The starting design is a nanobody directed at a DUF86 domain-containing protein from the Bacteroidota/Chlorobiota group.

Target sequence: MGKTVRFFLEHMLDQTGYLIEASRGMTKADFLADRTLRLAFERSLEIIGEAVAKIDDDFKAAHPDIPWRKMRGMRNVVAHVYWEVDHDILWHVVQHDVPVLHEQLKAVLASL

Starting nanobody: EVQLVESGGGLVQAGGSLRLSCVASGIDDDLDRMAWYRQPPGNERDWVATILYDRTFYADSVKGRFTVSRDNAKNTLYLQMNSLEPEDTATYYCWDFEDGIWGQGTLVTVSS

Predicted complex (target, then binder):
């Protein structure tokens, strides 16, 4: 039954909610020092990107105000941060993109 | 379909400058999350610079010498490279985080 759009949106909302709460009051220095937390943040972004891939194109077309392409790109941020890039990029995505996405997901879910 | 095309590479003397361009097509968003990488001959790709909205990030090896910028009206990402060194010799690629794609690359050769 994890096949409905609601199922995937709820999983994405859970991940964005986790990221907001886990980063609340945290400094960038705290984040950079905590490898376990960084791995958890990376996994949460991957789940968001994977969930977007499961949502059908008809639903996405009906909600053009949602940045589906940017949400899918979350996993690509992780892929490149893992190997070679400053974890500042991961931090920036969590601080700037995730809160906006969280509110957008709440709104879409409420409209179902 | 998103496509990225780099240009501006060439042969330059050490201490010289080049400006690379990456023209994006098939994108209907601003170029919000983009990066430059380089691949020295016979080596792995190395991260060079990232632009996230109004923030920029640089690898230590290029800080103070390279500047990333963009012109969203032209769908173009730039890399200004100054004070070039032979170690900067590489094929330079732009990267689009949203679709996870690379351009074809542009070769920069820095001679002593």
């Amino acid at each position: 039954m994890g096949k409905t759009v609601r199922f995937f949106l709820e999983h994405m909302l859970d991940q964005t909610g986790y990221l907001i709460e886990a980063s609340r009051g945290m400094t960038k220095a705290d984040f950079l020092a905590d490898r376990t937390l960084r791995l958890a943040f990376e996994r949460s972004l991957e789940i968001i990107g994977e969930a977007v891939a499961k949502i059908d194109d008809d639903f996405k077309a009906a909600h053009p105000d949602i940045p589906w392409r940017k949400m899918r790109g979350m996993r690509n941020v992780v892929a490149h941060v893992y190997w070679e890039v400053d974890h500042d990029i991961l931090w920036h995505v969590v601080q700037h993109d995730v809160p906006v996405l969280h509110e957008q997901l709440k709104a879409v879910l409420a409209s179902l | 379909e998103v496509q990225l095309v780099e240009s501006g590479g060439g042969l330059v003397q050490a201490g010289g400058s080049l400006r690379l361009s990456c023209v994006a097509s098939g994108i209907d968003d601003d170029l919000d999350r983009m990066a430059w990488y380089r691949q020295p001959p016979g080596n792995e790709r190395d991260w060079v610079a990232t632009i996230l909205y109004d923030r920029t990030f640089y690898a230590d090896s290029v800080k103070g010498r390279f500047t990333v910028s963009r012109d969203n009206a032209k769908n173009t990402l730039y890399l200004q490279m100054n004070s070039l060194e032979p170690e900067d010799t590489a094929t330079y690629y732009c990267w689009d985080f949203e679709d996870g794609i690379w351009g074809q690359g542009t070769l920069v050769t820095v001679s002593s």

All structures and outcomes here come from prediction, and no affinity has been measured. Residues are numbered sequentially along each chain, not by an antibody scheme.

The nanobody sits on a largely helical surface. Its CDR1 residues Asp29 and Asp32 form salt bridges with target Arg69 and Lys70, respectively, and acidic CDR3 residues reach the same basic patch. In CDR2, binder Leu52 and Phe57 lie against target Ile89, while CDR3's Phe97 rests on target Val77. Framework Tyr37 hydrogen-bonds to target His80. This design is the first running best.

The mutant p.Arg33Phe, in CDR1, is predicted to be deleterious. Binder Arg33 hydrogen-bonds to the backbone of target Lys70 and pairs with target Asp97, and phenylalanine can do neither. That loss may matter here, but the mutant has no reliable docked structure to inspect. The starting design stays.

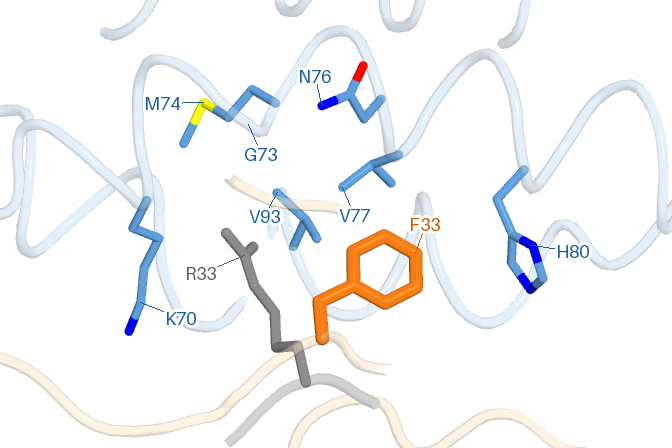
The p.Arg33Phe site near target Lys70, Gly73 and Val77, with the old side chain gray, the new one orange and target residues blue. These views use one predicted model apiece and draw its polar contacts as dashes; a bond that most other predictions lack is treated as absent in the text.

The combination p.Arg33Met + p.Leu52Tyr + p.Arg55Glu ranks better and becomes the running best. Binder Met33 gives up arginine's polar contacts and lies over target Gly73, whose lack of a side chain leaves room. In CDR2, Tyr52 leaves target Ile89, packs against His92, Val93 and Asp97, and takes over from binder Tyr53 in hydrogen-bonding to Asp97. Binder Glu55 rests on target His92 and removes a possible repulsion between Arg55 and target Lys28. Any of these mutations could contribute.

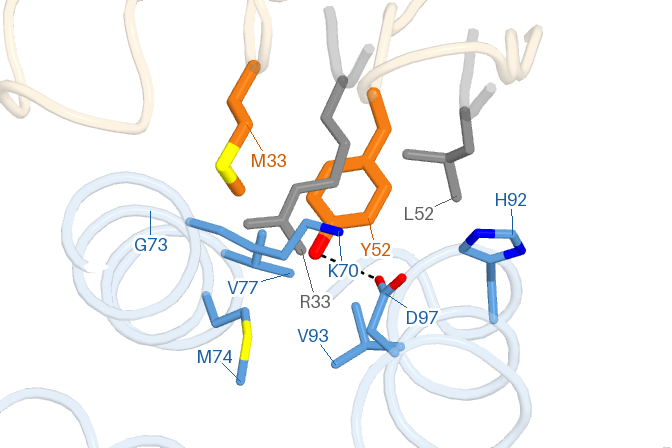
The p.Leu52Tyr and p.Arg33Met sites with target Gly73, His92, Val93 and Asp97.

With p.Met33Gln + p.Tyr52Phe, predicted binding diminishes. Glutamine puts a polar amide where methionine covers target Gly73, and phenylalanine lacks the hydroxyl for bonding to target Asp97. No dependable pose emerges, and the two effects cannot be separated. Neither mutation is kept.

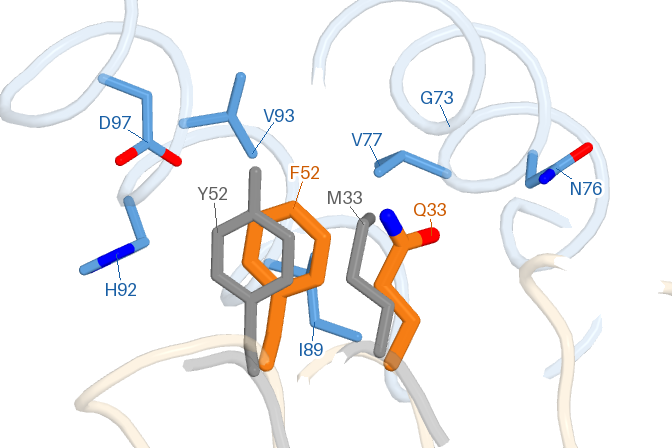
The p.Tyr52Phe and p.Met33Gln sites with target Gly73, Val77, His92 and Asp97.

On its own, p.Phe57Leu in CDR2 ranks worse and is discarded. The phenylalanine ring packs against target Asp88 and Ile89, whereas leucine only grazes Ile89. Binder Asp29 also loses its salt bridge to target Arg69, and binder Met33 comes off target Gly73. A smaller hydrophobic side chain apparently cannot replace the ring's broad face.

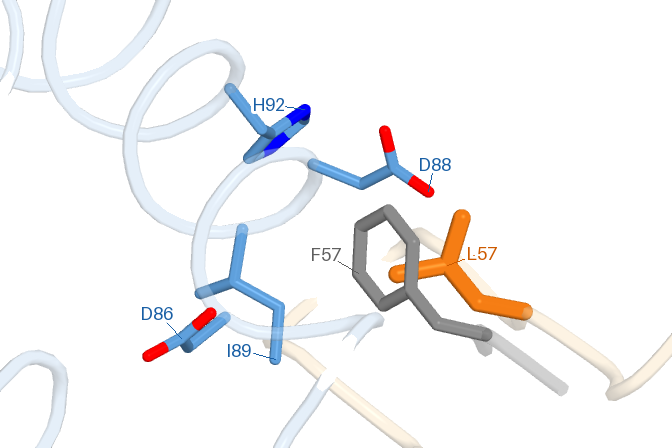
The p.Phe57Leu site with target Asp88, Ile89 and His92.

The mutant p.Tyr52Leu + p.Phe57Tyr + p.Glu98Asp is predicted to diminish binding. It removes the hydrogen bond from binder Tyr52 to target Asp97, adds a hydroxyl to the ring beside target Ile89, and shortens the CDR3 acid that pairs with target Arg69. The complex cannot be modelled with confidence, so the cause stays open and the running best stands.

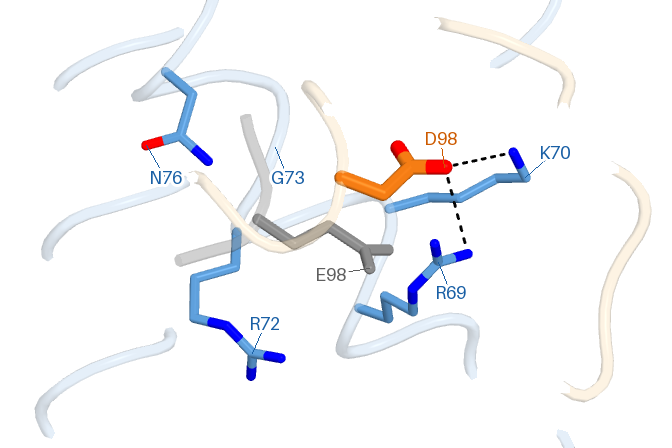
The p.Glu98Asp site with target Arg69, Lys70 and Arg72.

Next, p.Tyr52Leu + p.Phe57Gln ranks worse. Both CDR2 rings go at once, one from target His92, Val93 and Asp97, the other from target Asp88 and Ile89. Polar glutamine seems a poor partner for isoleucine, but there is no trustworthy pose, and its effect is not isolated. The pair is dropped.

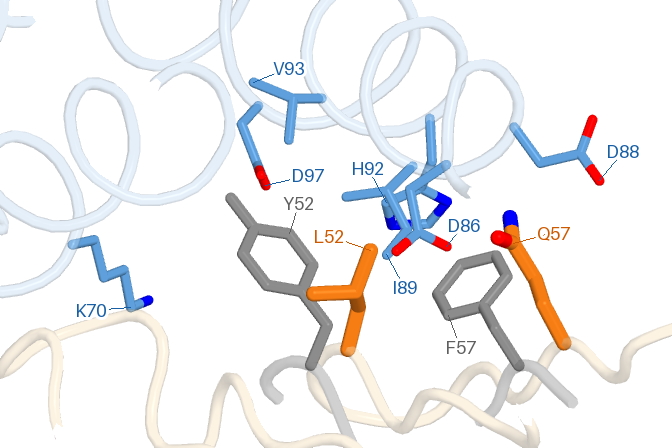
The p.Tyr52Leu and p.Phe57Gln sites with target Ile89, His92, Val93 and Asp97.

In CDR3, p.Phe97Arg is predicted to be deleterious. Binder Phe97 packs against target Asn76 and Val77. Arginine keeps the Val77 contact, adds hydrogen bonds to the backbone of both residues and forms a salt bridge with target Asp86. However, binder Glu98 loses its backbone hydrogen bond to target Arg72, and binder Trp102 leaves target His80. The new polar contacts may not repay these losses and the cost of stripping water from a charge. Phe97 stays.

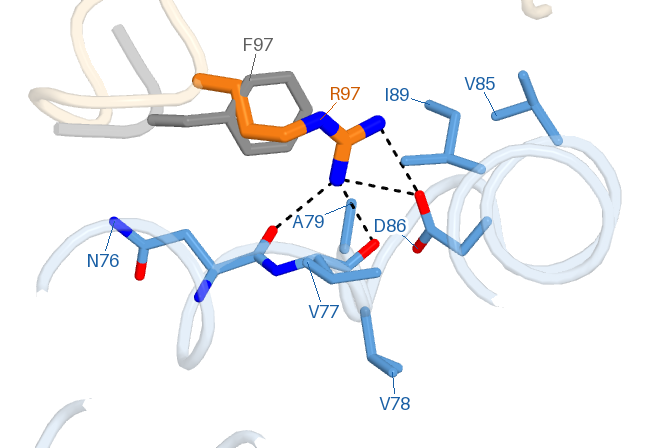
The p.Phe97Arg site with target Asn76, Val77 and Asp86.

The pair p.Met33Val + p.Phe57Tyr ranks worse and is set aside. Short, branched valine may cover target Gly73 less well than methionine, while tyrosine brings a hydroxyl toward target Asp88 and Ile89. The placement of the nanobody is too uncertain to test either idea.

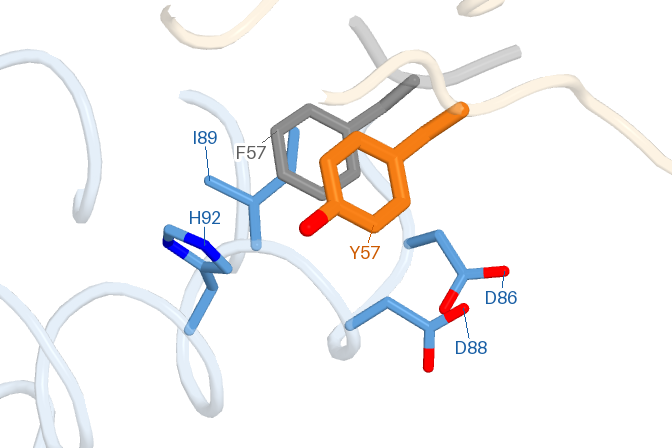
The p.Phe57Tyr site with target Asp88, Ile89 and His92.

The CDR3 mutation p.Gly100Lys is predicted to boost binding and joins the running best. Both glycine and lysine merely brush target Asn76, so direct contacts do not explain the gain. The nanobody shifts: its Met33 reaches target Val77, and its Tyr37 packs against target Val81 and hydrogen-bonds to that residue's backbone. Some CDR3 contacts are lost, including the backbone hydrogen bond from Phe97 to target Asn76. Replacing a flexible glycine may change how the loop sits.

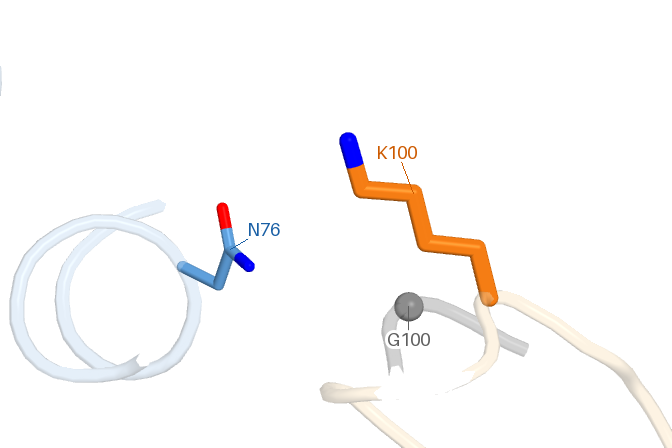
The p.Gly100Lys site with target Asn76.

For p.Tyr52Asp, the prediction is strongly deleterious. In the shifted pose, binder Tyr52 lies against target Lys70, Val77, Val93 and Asp97, still hydrogen-bonding to the last. Aspartate would bring a short, charged side chain to two valines and another acid, a likely mismatch, though no credible pose is available to show it. Tyr52 is retained.

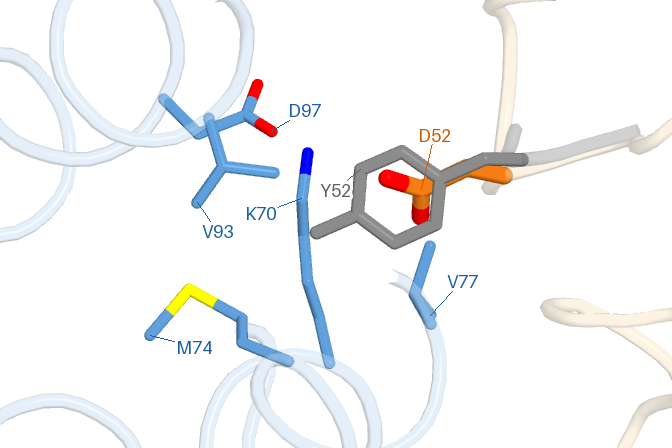
The p.Tyr52Asp site with target Lys70, Val77, Val93 and Asp97.

The mutant p.Tyr53His + p.Phe57Leu ranks far worse and is not kept. Binder Tyr53 now packs on target Lys70 and hydrogen-bonds to its backbone, while binder Phe57 covers target Ile89 and His92. Both replacements are smaller, and the docking becomes unreliable. Leu57 has already ranked worse alone in an earlier background, so the share due to His53 is unknown.

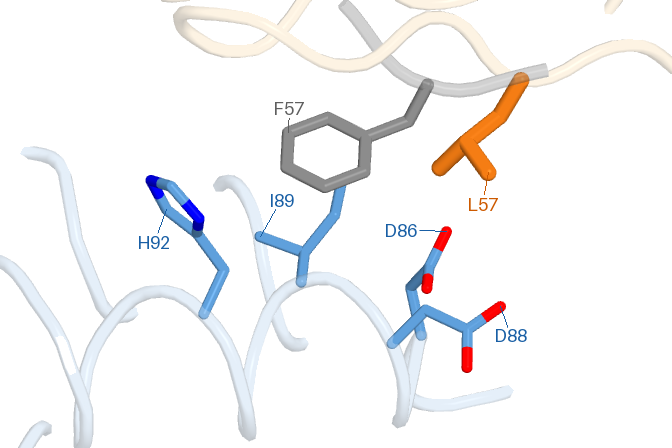
The p.Phe57Leu site with target Asp86, Asp88, Ile89 and His92.

Predicted binding diminishes with p.Tyr53Arg in CDR2. Arginine gives up tyrosine's hold on target Lys70 and forms a salt bridge with target Asp97. The pose moves, and binder Asp29, Asp30 and Asp32 trade contacts with target Arg69 for contacts with Lys70. The new salt bridge seems not to compensate for the weaker engagement of Arg69, and Tyr53 stays.

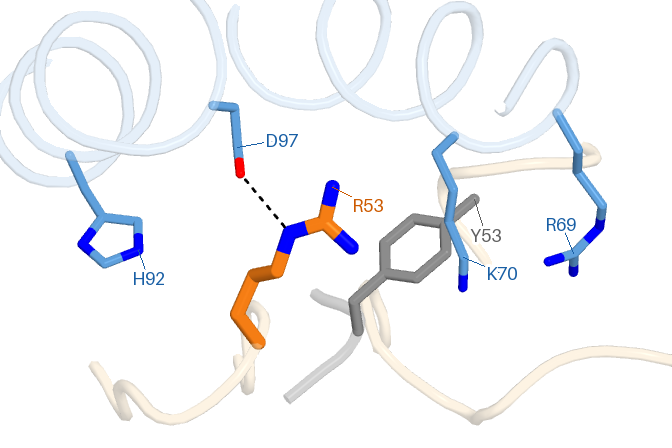
The p.Tyr53Arg site with target Arg69, Lys70 and Asp97.

In CDR1, p.Asp29Glu is predicted to be beneficial and is carried forward. Either acid packs against target Arg69 and forms a salt bridge with it. Elsewhere, binder Phe97 regains its backbone hydrogen bond to target Asn76. Glutamate's extra methylene may let the charges pair while the rest of the nanobody settles more comfortably.

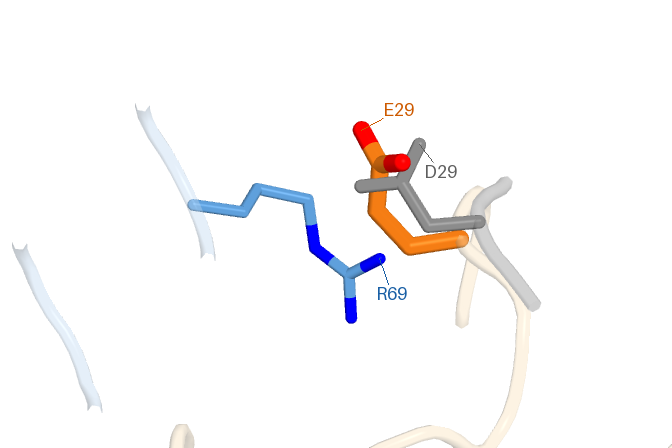
The p.Asp29Glu site with target Arg69.

The combination p.Met33Phe + p.Tyr52Leu ranks better and becomes the running best. Binder Phe33 keeps methionine's contacts with target Gly73 and Val77 and extends to Arg69. Binder Leu52 gives up target His92, Val93 and Asp97, packing against Lys70, Met74 and Val77. The pose shifts, bringing binder Asp54 into a salt bridge with target Lys70 and framework Trp47 from target His80 onto Val85.

Both residues have appeared in mutants that ranked worse, and the first mutant even had them together. Glu29, Glu55 and Lys100 were absent then, which suggests that the pair's value depends on its surroundings. Neither mutation can claim this gain alone.

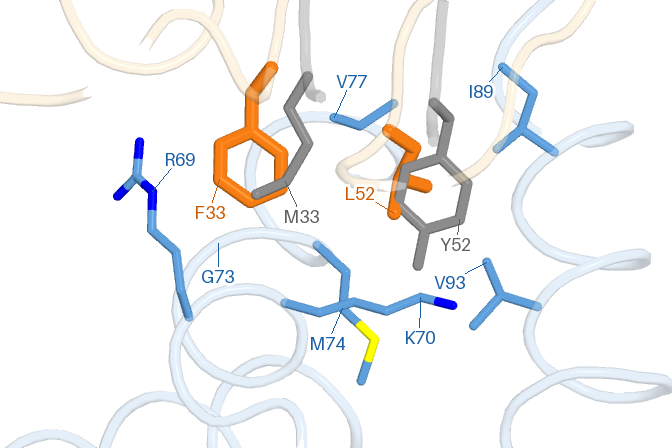
The p.Tyr52Leu and p.Met33Phe sites with target Arg69, Lys70, Gly73, Met74 and Val77.

The mutation p.Phe33Val is predicted to diminish binding sharply. Where the ring spans target Arg69, Gly73 and Val77, valine reaches only Gly73. Binder Glu29 and Tyr53 also stop packing against Arg69. This single change suggests that, in this background, position 33 needs size as well as hydrophobicity. Phe33 is retained.

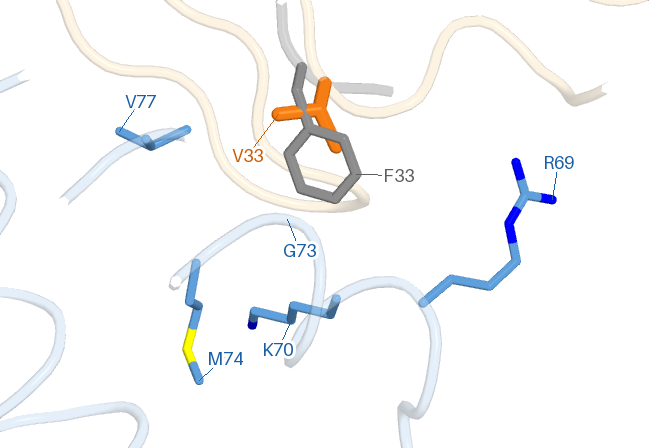
The p.Phe33Val site with target Arg69, Gly73 and Val77.

The CDR1 charge reversal p.Asp30Lys is predicted to be neutral. Binder Asp30 hydrogen-bonds to target Arg69 through its backbone, which may explain why its charge is dispensable. Lysine packs against Arg69 instead, although binder Glu29 loses its packing and salt bridge there. With no clear gain, the running best is unchanged.

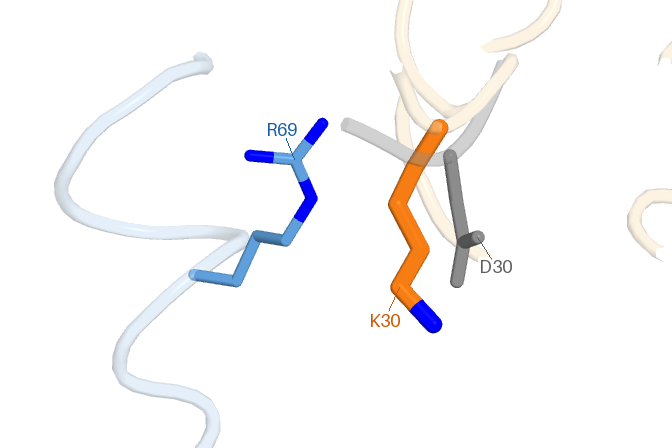
The p.Asp30Lys site with target Arg69.

The overall best design carries p.Asp29Glu + p.Arg33Phe + p.Arg55Glu + p.Gly100Lys relative to the start, with position 52 back at leucine. It ranks far better than the starting nanobody, and its interface is predicted with confidence.

Final nanobody: EVQLVESGGGLVQAGGSLRLSCVASGIDEDLDFMAWYRQPPGNERDWVATILYDETFYADSVKGRFTVSRDNAKNTLYLQMNSLEPEDTATYYCWDFEDKIWGQGTLVTVSS

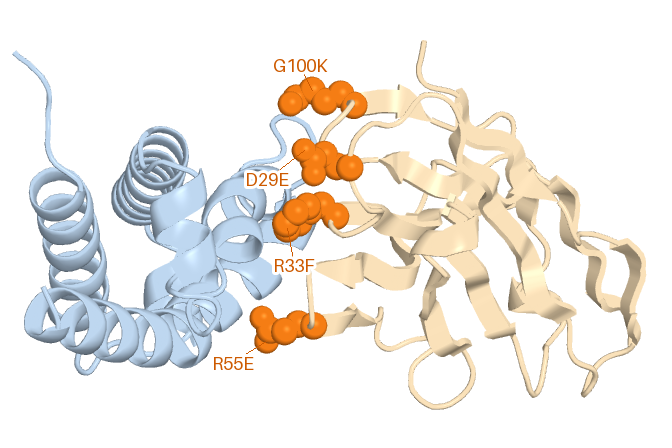
The whole final complex, with the target pale blue, the binder pale orange and side chains that differ from the start as orange spheres.

The predictions favor a binder that meets this target's basic patch with acids and covers the neighboring helical surface with hydrophobic side chains. Binder Glu29, Asp32 and Glu98 pair with target Arg69, while binder Asp54 and Glu55 pair with target Lys70. Glutamate is preferred to aspartate at position 29, whereas position 30 tolerates a reversed charge.

In the final background, binder position 33 needs a large side chain such as phenylalanine across target Gly73 and Val77, with Leu52 alongside on target Met74. Aromatic residues are also favored at binder position 53 against target Arg69 and Lys70, at 57 against Ile89 and His92, and at 97 against Asn76, Val77 and His80. Lysine ranks above glycine at binder position 100, probably for an indirect reason.

The predictions argue against shrinking the binder's rings to Val33 or Leu57, placing aspartate at 52, or exchanging the rings at 53 and 97 for arginine, even when that adds a salt bridge. Positions 33 and 52 are best judged together with the rest of the design, since the same pair can rank worse in one background and better in another.